The starting design is an antibody Fv that sits across an acidic stretch of strands and loops on its target, a bacterial DUF4178 domain-containing protein. All structures here are computed, and each effect is judged from the predicted interface, with nothing measured at the bench.

Target sequence: MAFGFFKKKKKEENKTPHYDPNNIRITDIRAGFFLEYDAKTWEVTEEYEYDWGDNEFSYSFLLRSASEEIYLSLENEGELEIALTNKIRLIKLGEDLDDQIAENKRPPKTITYEGVKYYRDNESPGYYRNTATTKREESIEMITWDYYDDDEEKTISIEQFGEREFEAYIGHYVEEYEFSNILPSSEPPIAL

Starting design: VH: EVQLVQSGAEVKKPGSSVKVSCKASGGTFSKRILSWVRQAPGQGLEWMGGIIIKEGVTNYAQKFQGRVTITADESTSTAYMELSSLRSEDTAVYYCARVFKRRPVLTSWGQGTLVTVSS VL: NFMLTQPHSVSESPGKTVTISCTRSSGSITSYSVYWYQQRPGSAPTTVIYRNTRRPSGVPDRFSGSIDSSSNSASLTISGLKTEDEADYYCQSFDGSRRSLVFGGGTKLTVL

Residues are numbered sequentially along each chain. Heavy-chain CDR-H1 and CDR-H3 gather around the target loop from Asp150 to Glu153, with CDR-H3 also reaching target Glu81, Tyr148 and Tyr173. Light-chain CDR-L2 lies across the strands bearing target Trp52, Glu56, Glu75 and Arg120. This Fv is the initial working design, and each mutant is built on and compared with the working design of the moment.

The first mutant combines heavy-chain Arg103 to Thr with light-chain Ser57 to Asn, and is predicted to bind far worse. Beforehand, the arginine forms a salt bridge with target Glu81 and a hydrogen bond to target Tyr148, while the serine hydrogen-bonds to target Arg120. The mutant cannot be placed reliably, so its contacts are unknown. Losing a long cationic side chain is a plausible cause, but neither mutation can be singled out.

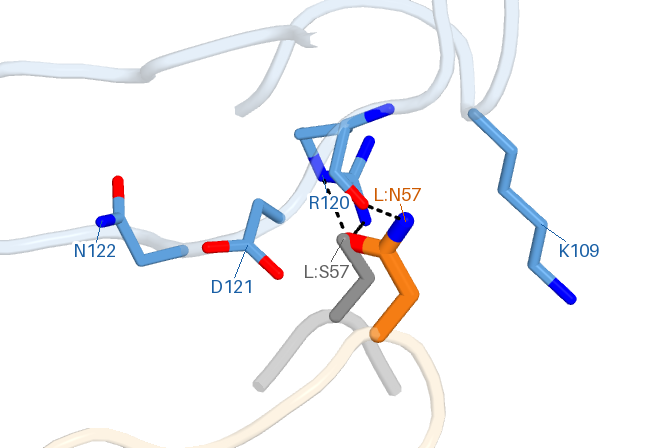
Light-chain Ser57 to Asn near target Arg120 and Asp121, with the old side chain gray, the new one orange and target residues blue. The close-ups each come from a single predicted structure, whose polar contacts are dashed; the text counts only contacts that most of the models share.

Heavy-chain Arg102 to Tyr, together with light-chain Thr53 to Val, is predicted to stabilize the complex. The tyrosine gives up the arginine's salt bridge with target Glu175 but still rests against target Glu81 and Tyr173. The valine settles against target Glu56, which the threonine only grazes. Improved packing may outweigh the lost charge pairing, though the share of each mutation is unknown. Both enter the working design.

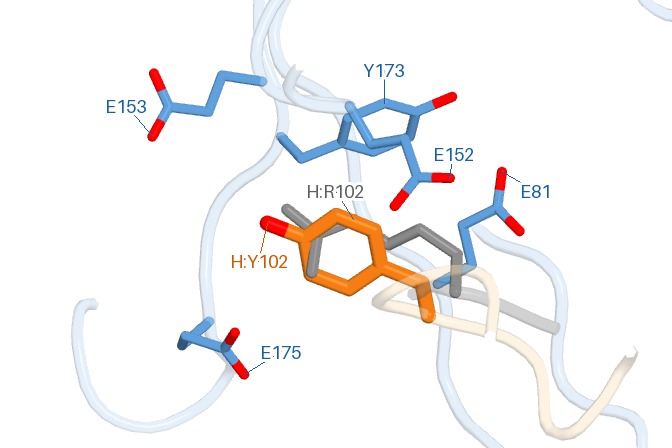
Heavy-chain Arg102 to Tyr beside target Glu81, Tyr173 and Glu175.

With light-chain Val53 to Tyr, the Fv is predicted to bind worse. The ring keeps the contact with target Glu56 and reaches target Asp54, hydrogen-bonding to its backbone. However, light-chain Asn52 loses its hydrogen bond to target Glu56, and light-chain Arg51 its salt bridge with target Glu81. The bulkier residue seems to gain contacts at its neighbours' expense, and valine stays.

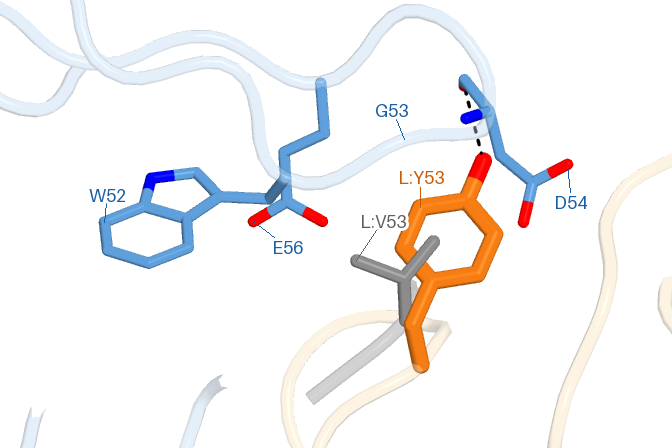
Light-chain Val53 to Tyr among target Trp52, Asp54 and Glu56.

Light-chain Ser57 to Asp leaves predicted binding about the same. A salt bridge replaces the serine's hydrogen bond to target Arg120, and the backbone hydrogen bond with target Asp121 survives. Elsewhere, heavy-chain Arg103 loses its salt bridge with that aspartate, while light-chain Arg51 gains one with target Glu77. The exchanges appear to cancel, and the working design keeps serine.

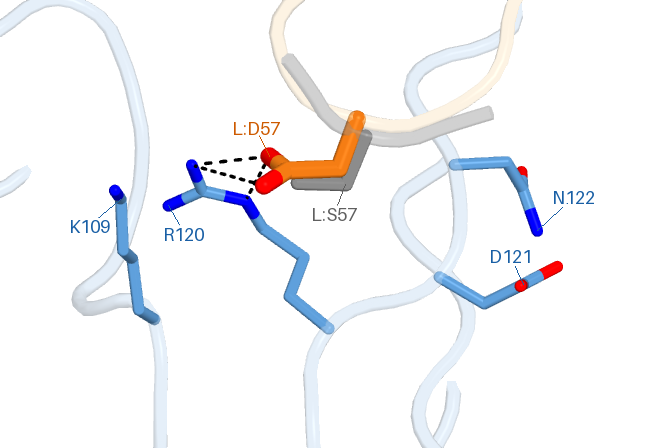
Light-chain Ser57 to Asp next to target Arg120 and Asp121.

The mutant carrying light-chain Gly96 to Asp is predicted to bind better. Neither residue at this CDR-L3 position makes lasting contact with the target. The backbone of light-chain Ser33 trades a hydrogen bond with target Glu77 for one with Glu79, and heavy-chain Val2 parts from target Asp150, but these changes do not explain the gain. An effect on loop shape is possible, since aspartate allows less backbone freedom than glycine. The mutation is carried forward.

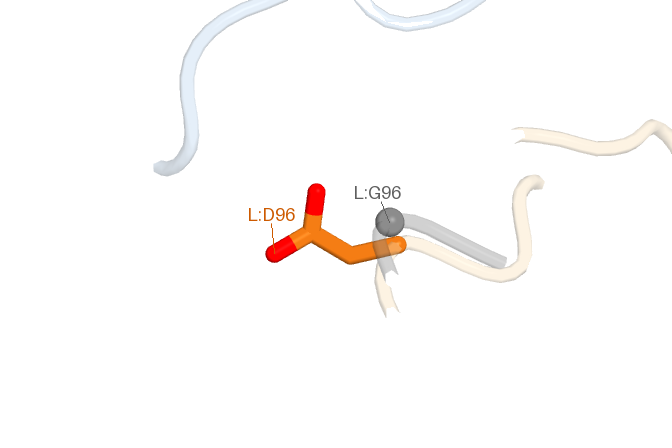
Light-chain Gly96 to Asp, with no target residue near enough to draw.

Heavy-chain Phe100 to His is predicted to destabilize the complex greatly. The phenylalanine lies against target Tyr148 and Glu152. The histidine instead hydrogen-bonds to target Ser124 and the backbone of target Glu123, and the Fv adopts a different pose. This suggests that the nonpolar ring seats CDR-H3 in a way that a smaller, polar ring cannot, and phenylalanine is retained.

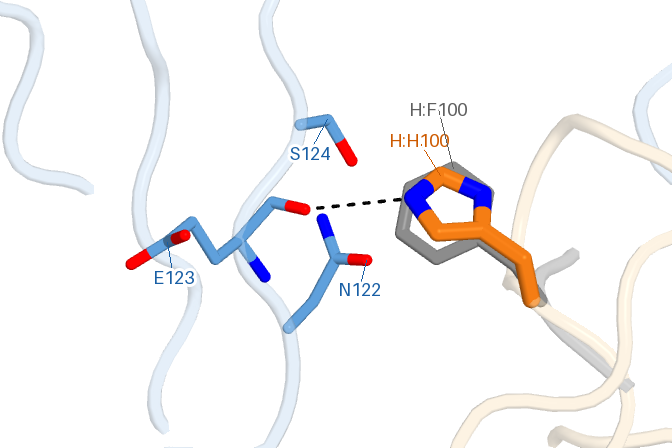
Heavy-chain Phe100 to His near target Glu123 and Ser124, with the old binder laid onto the new pose.

When heavy-chain Phe100 to His is paired with light-chain Val53 to Ser, the mutant is predicted to bind far worse. The pose shifts, with the histidine again at target Glu123 and Ser124, and the serine lacks the valine's contact with target Glu56. Because the histidine causes a large loss alone, the serine's own cost is unclear. Neither is kept.

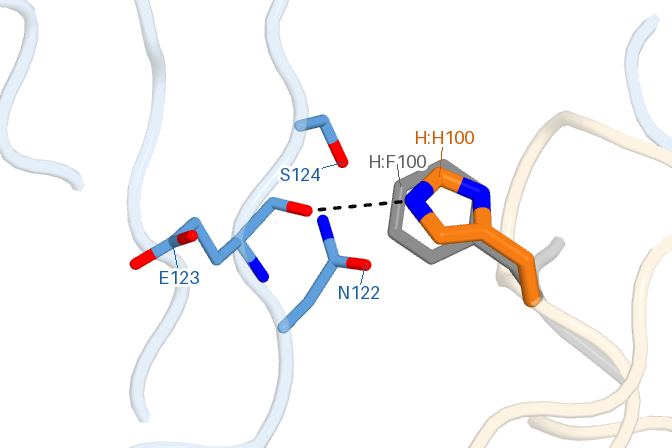
Heavy-chain Phe100 to His in the double mutant, near target Glu123 and Ser124, with the old binder overlaid on the new pose.

Changing light-chain Ser57 to Ile is predicted to destabilize the complex severely. Isoleucine touches target Lys109 and Arg120, but the serine's hydrogen bonds to target Arg120 and the Asp121 backbone disappear as the Fv shifts. A branched hydrocarbon probably fits poorly in a polar site that accepts serine or aspartate. The working design is unchanged.

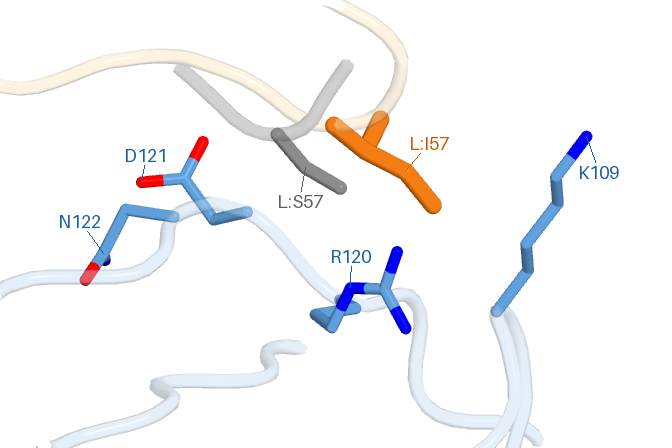
Light-chain Ser57 to Ile beside target Lys109, Arg120 and Asp121.

Light-chain Ser33 to Arg gives a mutant that is predicted to bind better. In CDR-L1, the serine hydrogen-bonds with the target loop at Glu77 and Glu79. The arginine extends into a cluster of target carboxylates, forming salt bridges with Glu56, Glu75 and Glu77. Its length and broad, positively charged tip likely suit this acidic patch. The pose also adjusts, bringing hydrogen bonds from heavy-chain Arg103 to target Tyr148 and from light-chain Tyr35 to target Glu77. This mutant becomes the working design.

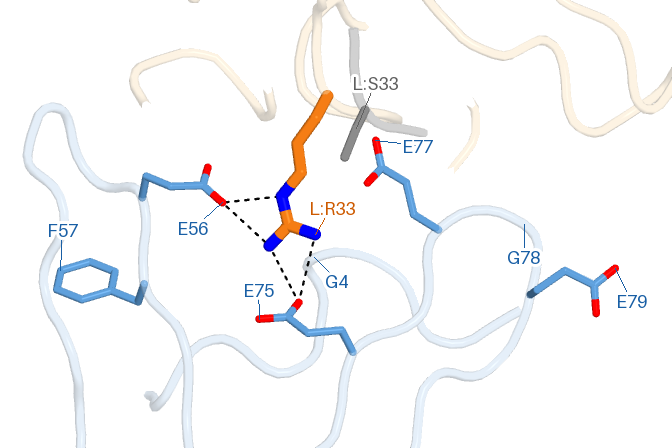
Light-chain Ser33 to Arg among target Glu56, Glu75, Glu77 and Glu79.

Together, heavy-chain Tyr102 to Trp and light-chain Arg51 to Lys are predicted to destabilize the complex greatly. Tryptophan preserves the contacts with target Glu81 and Tyr173, and also reaches target Ala2 and the Glu152 backbone. Lysine keeps the salt bridge with target Glu81 but pairs with target Glu75 in place of Glu77. Meanwhile, light-chain Tyr35 no longer leans on target Glu77, and light-chain Tyr50 loses its hydrogen bond to target Asn122. Even conservative changes may disturb the surrounding fit, although blame cannot be apportioned. Both are set aside.

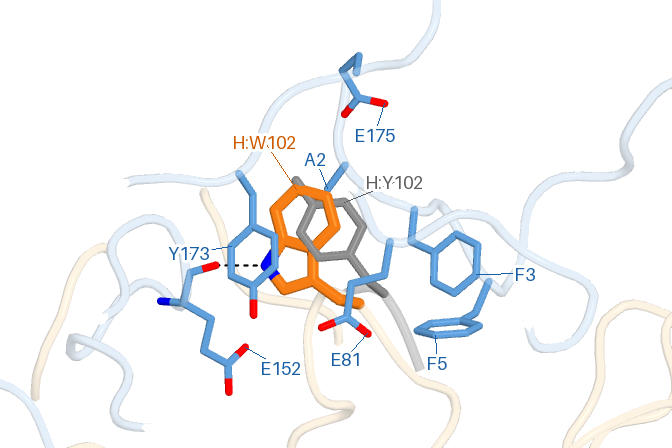
Heavy-chain Tyr102 to Trp near target Ala2, Glu81, Glu152 and Tyr173.

With light-chain Ser57 to His, the Fv is predicted to bind much worse. Histidine holds the backbone hydrogen bond with target Asp121 but loses the serine's hydrogen bond to target Arg120. Nearby, light-chain Arg54 lets go of target Ser124 and Asp146. Taken with the aspartate and isoleucine mutants, this suggests that the position needs a side chain that is small as well as polar, and serine remains.

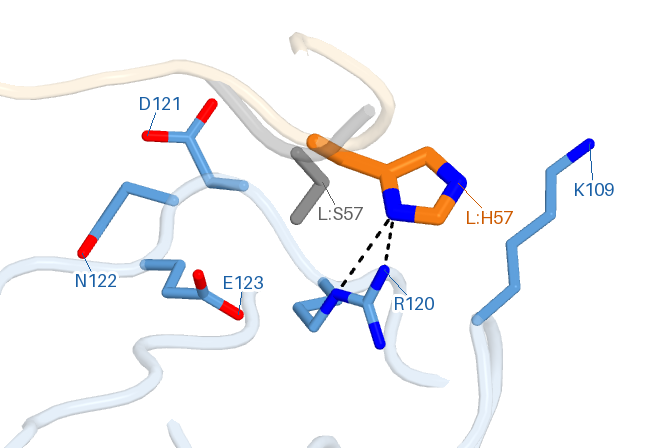
Light-chain Ser57 to His alongside target Arg120, Asp121 and Asn122.

Heavy-chain Arg32 to Tyr makes no appreciable difference to predicted binding. The arginine forms a salt bridge with target Asp151 and a hydrogen bond to the backbone of target Asp150, whereas the tyrosine finds no consistent partner. Those bonds may be dispensable because heavy-chain Thr28, Lys31 and Arg98 hold the same loop. The working design keeps arginine.

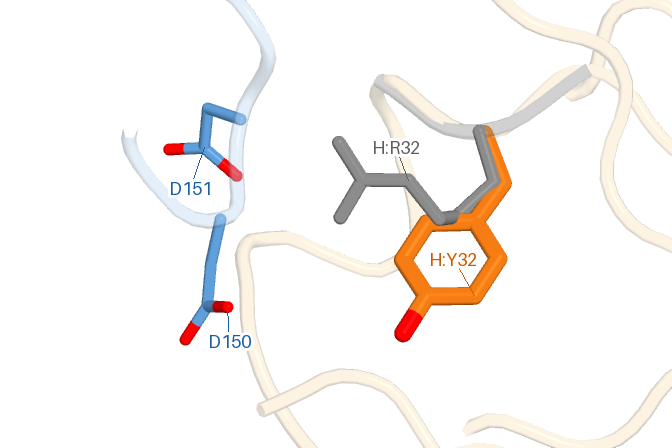
Heavy-chain Arg32 to Tyr next to target Asp150 and Asp151.

A mutant joining light-chain Tyr32 to Gly with light-chain Val53 to Ser is predicted to bind far worse. The tyrosine only brushes target Glu77 and Gly78, and glycine loses even that. The valine nestles against target Trp52 and Glu56, while serine scarcely reaches the surface. Salt bridges from heavy-chain Arg103 to target Asp121 and from light-chain Arg51 to target Glu81 also vanish. Lost packing, a more flexible CDR-L1 or both could be responsible, and neither mutation is adopted.

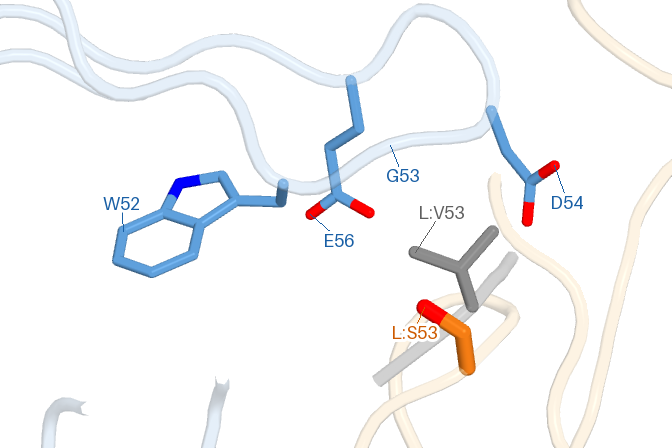
Light-chain Val53 to Ser near target Trp52, Asp54 and Glu56.

Light-chain Tyr35 to His is predicted to destabilize the complex sharply. The tyrosine lies against target Glu77 and hydrogen-bonds to it, while the shorter histidine makes only glancing contact. Light-chain Arg51 also loses its salt bridges with target Glu77 and Glu81, as does heavy-chain Arg103 with target Asp121. The tyrosine's reach appears to support a wider charged network, and it stays.

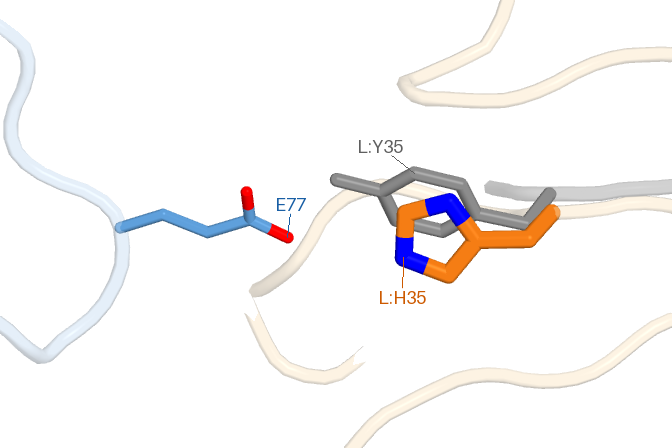
Light-chain Tyr35 to His beside target Glu77.

The best design overall therefore carries heavy-chain Arg102 to Tyr with light-chain Ser33 to Arg, Thr53 to Val and Gly96 to Asp. It is predicted to bind far better than the starting design, and its interface is modelled with confidence.

Final design: VH: EVQLVQSGAEVKKPGSSVKVSCKASGGTFSKRILSWVRQAPGQGLEWMGGIIIKEGVTNYAQKFQGRVTITADESTSTAYMELSSLRSEDTAVYYCARVFKYRPVLTSWGQGTLVTVSS VL: NFMLTQPHSVSESPGKTVTISCTRSSGSITSYRVYWYQQRPGSAPTTVIYRNVRRPSGVPDRFSGSIDSSSNSASLTISGLKTEDEADYYCQSFDDSRRSLVFGGGTKLTVL

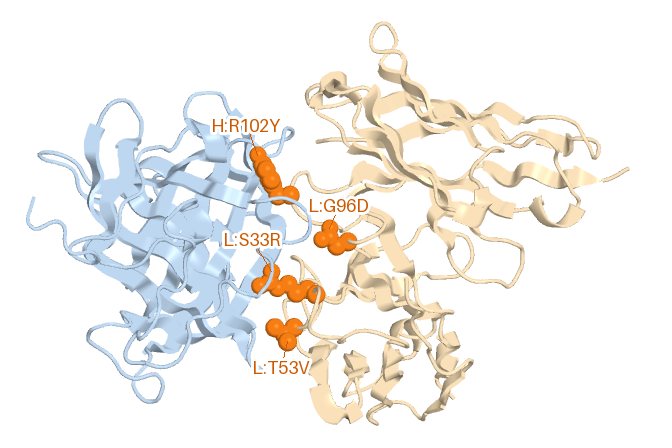
The final complex, with the target pale blue, the binder pale orange and the side chains that differ from the start as orange spheres.

Against this target, the predictions favor well-placed arginines supported by close packing. Light-chain Arg33 and Arg51 and heavy-chain Arg103 meet the acidic surface formed by target Glu56, Glu75, Glu77 and Glu81, aided by the long hydrogen-bonding side chain of light-chain Tyr35. They also favor a nonpolar ring at heavy-chain position 100, against target Tyr148, and a small polar residue at light-chain position 57, beside target Arg120. Heavy-chain Tyr102 and light-chain Val53 are favored as a pair, and light-chain Asp96 helps without an evident contact. Positive charge is not needed everywhere, as heavy-chain positions 32 and 102 show. The changes to avoid, by these predictions, are histidine at heavy-chain position 100 or light-chain position 35, and added bulk at light-chain positions 53 and 57, where a larger residue tends to cost its neighbours their contacts.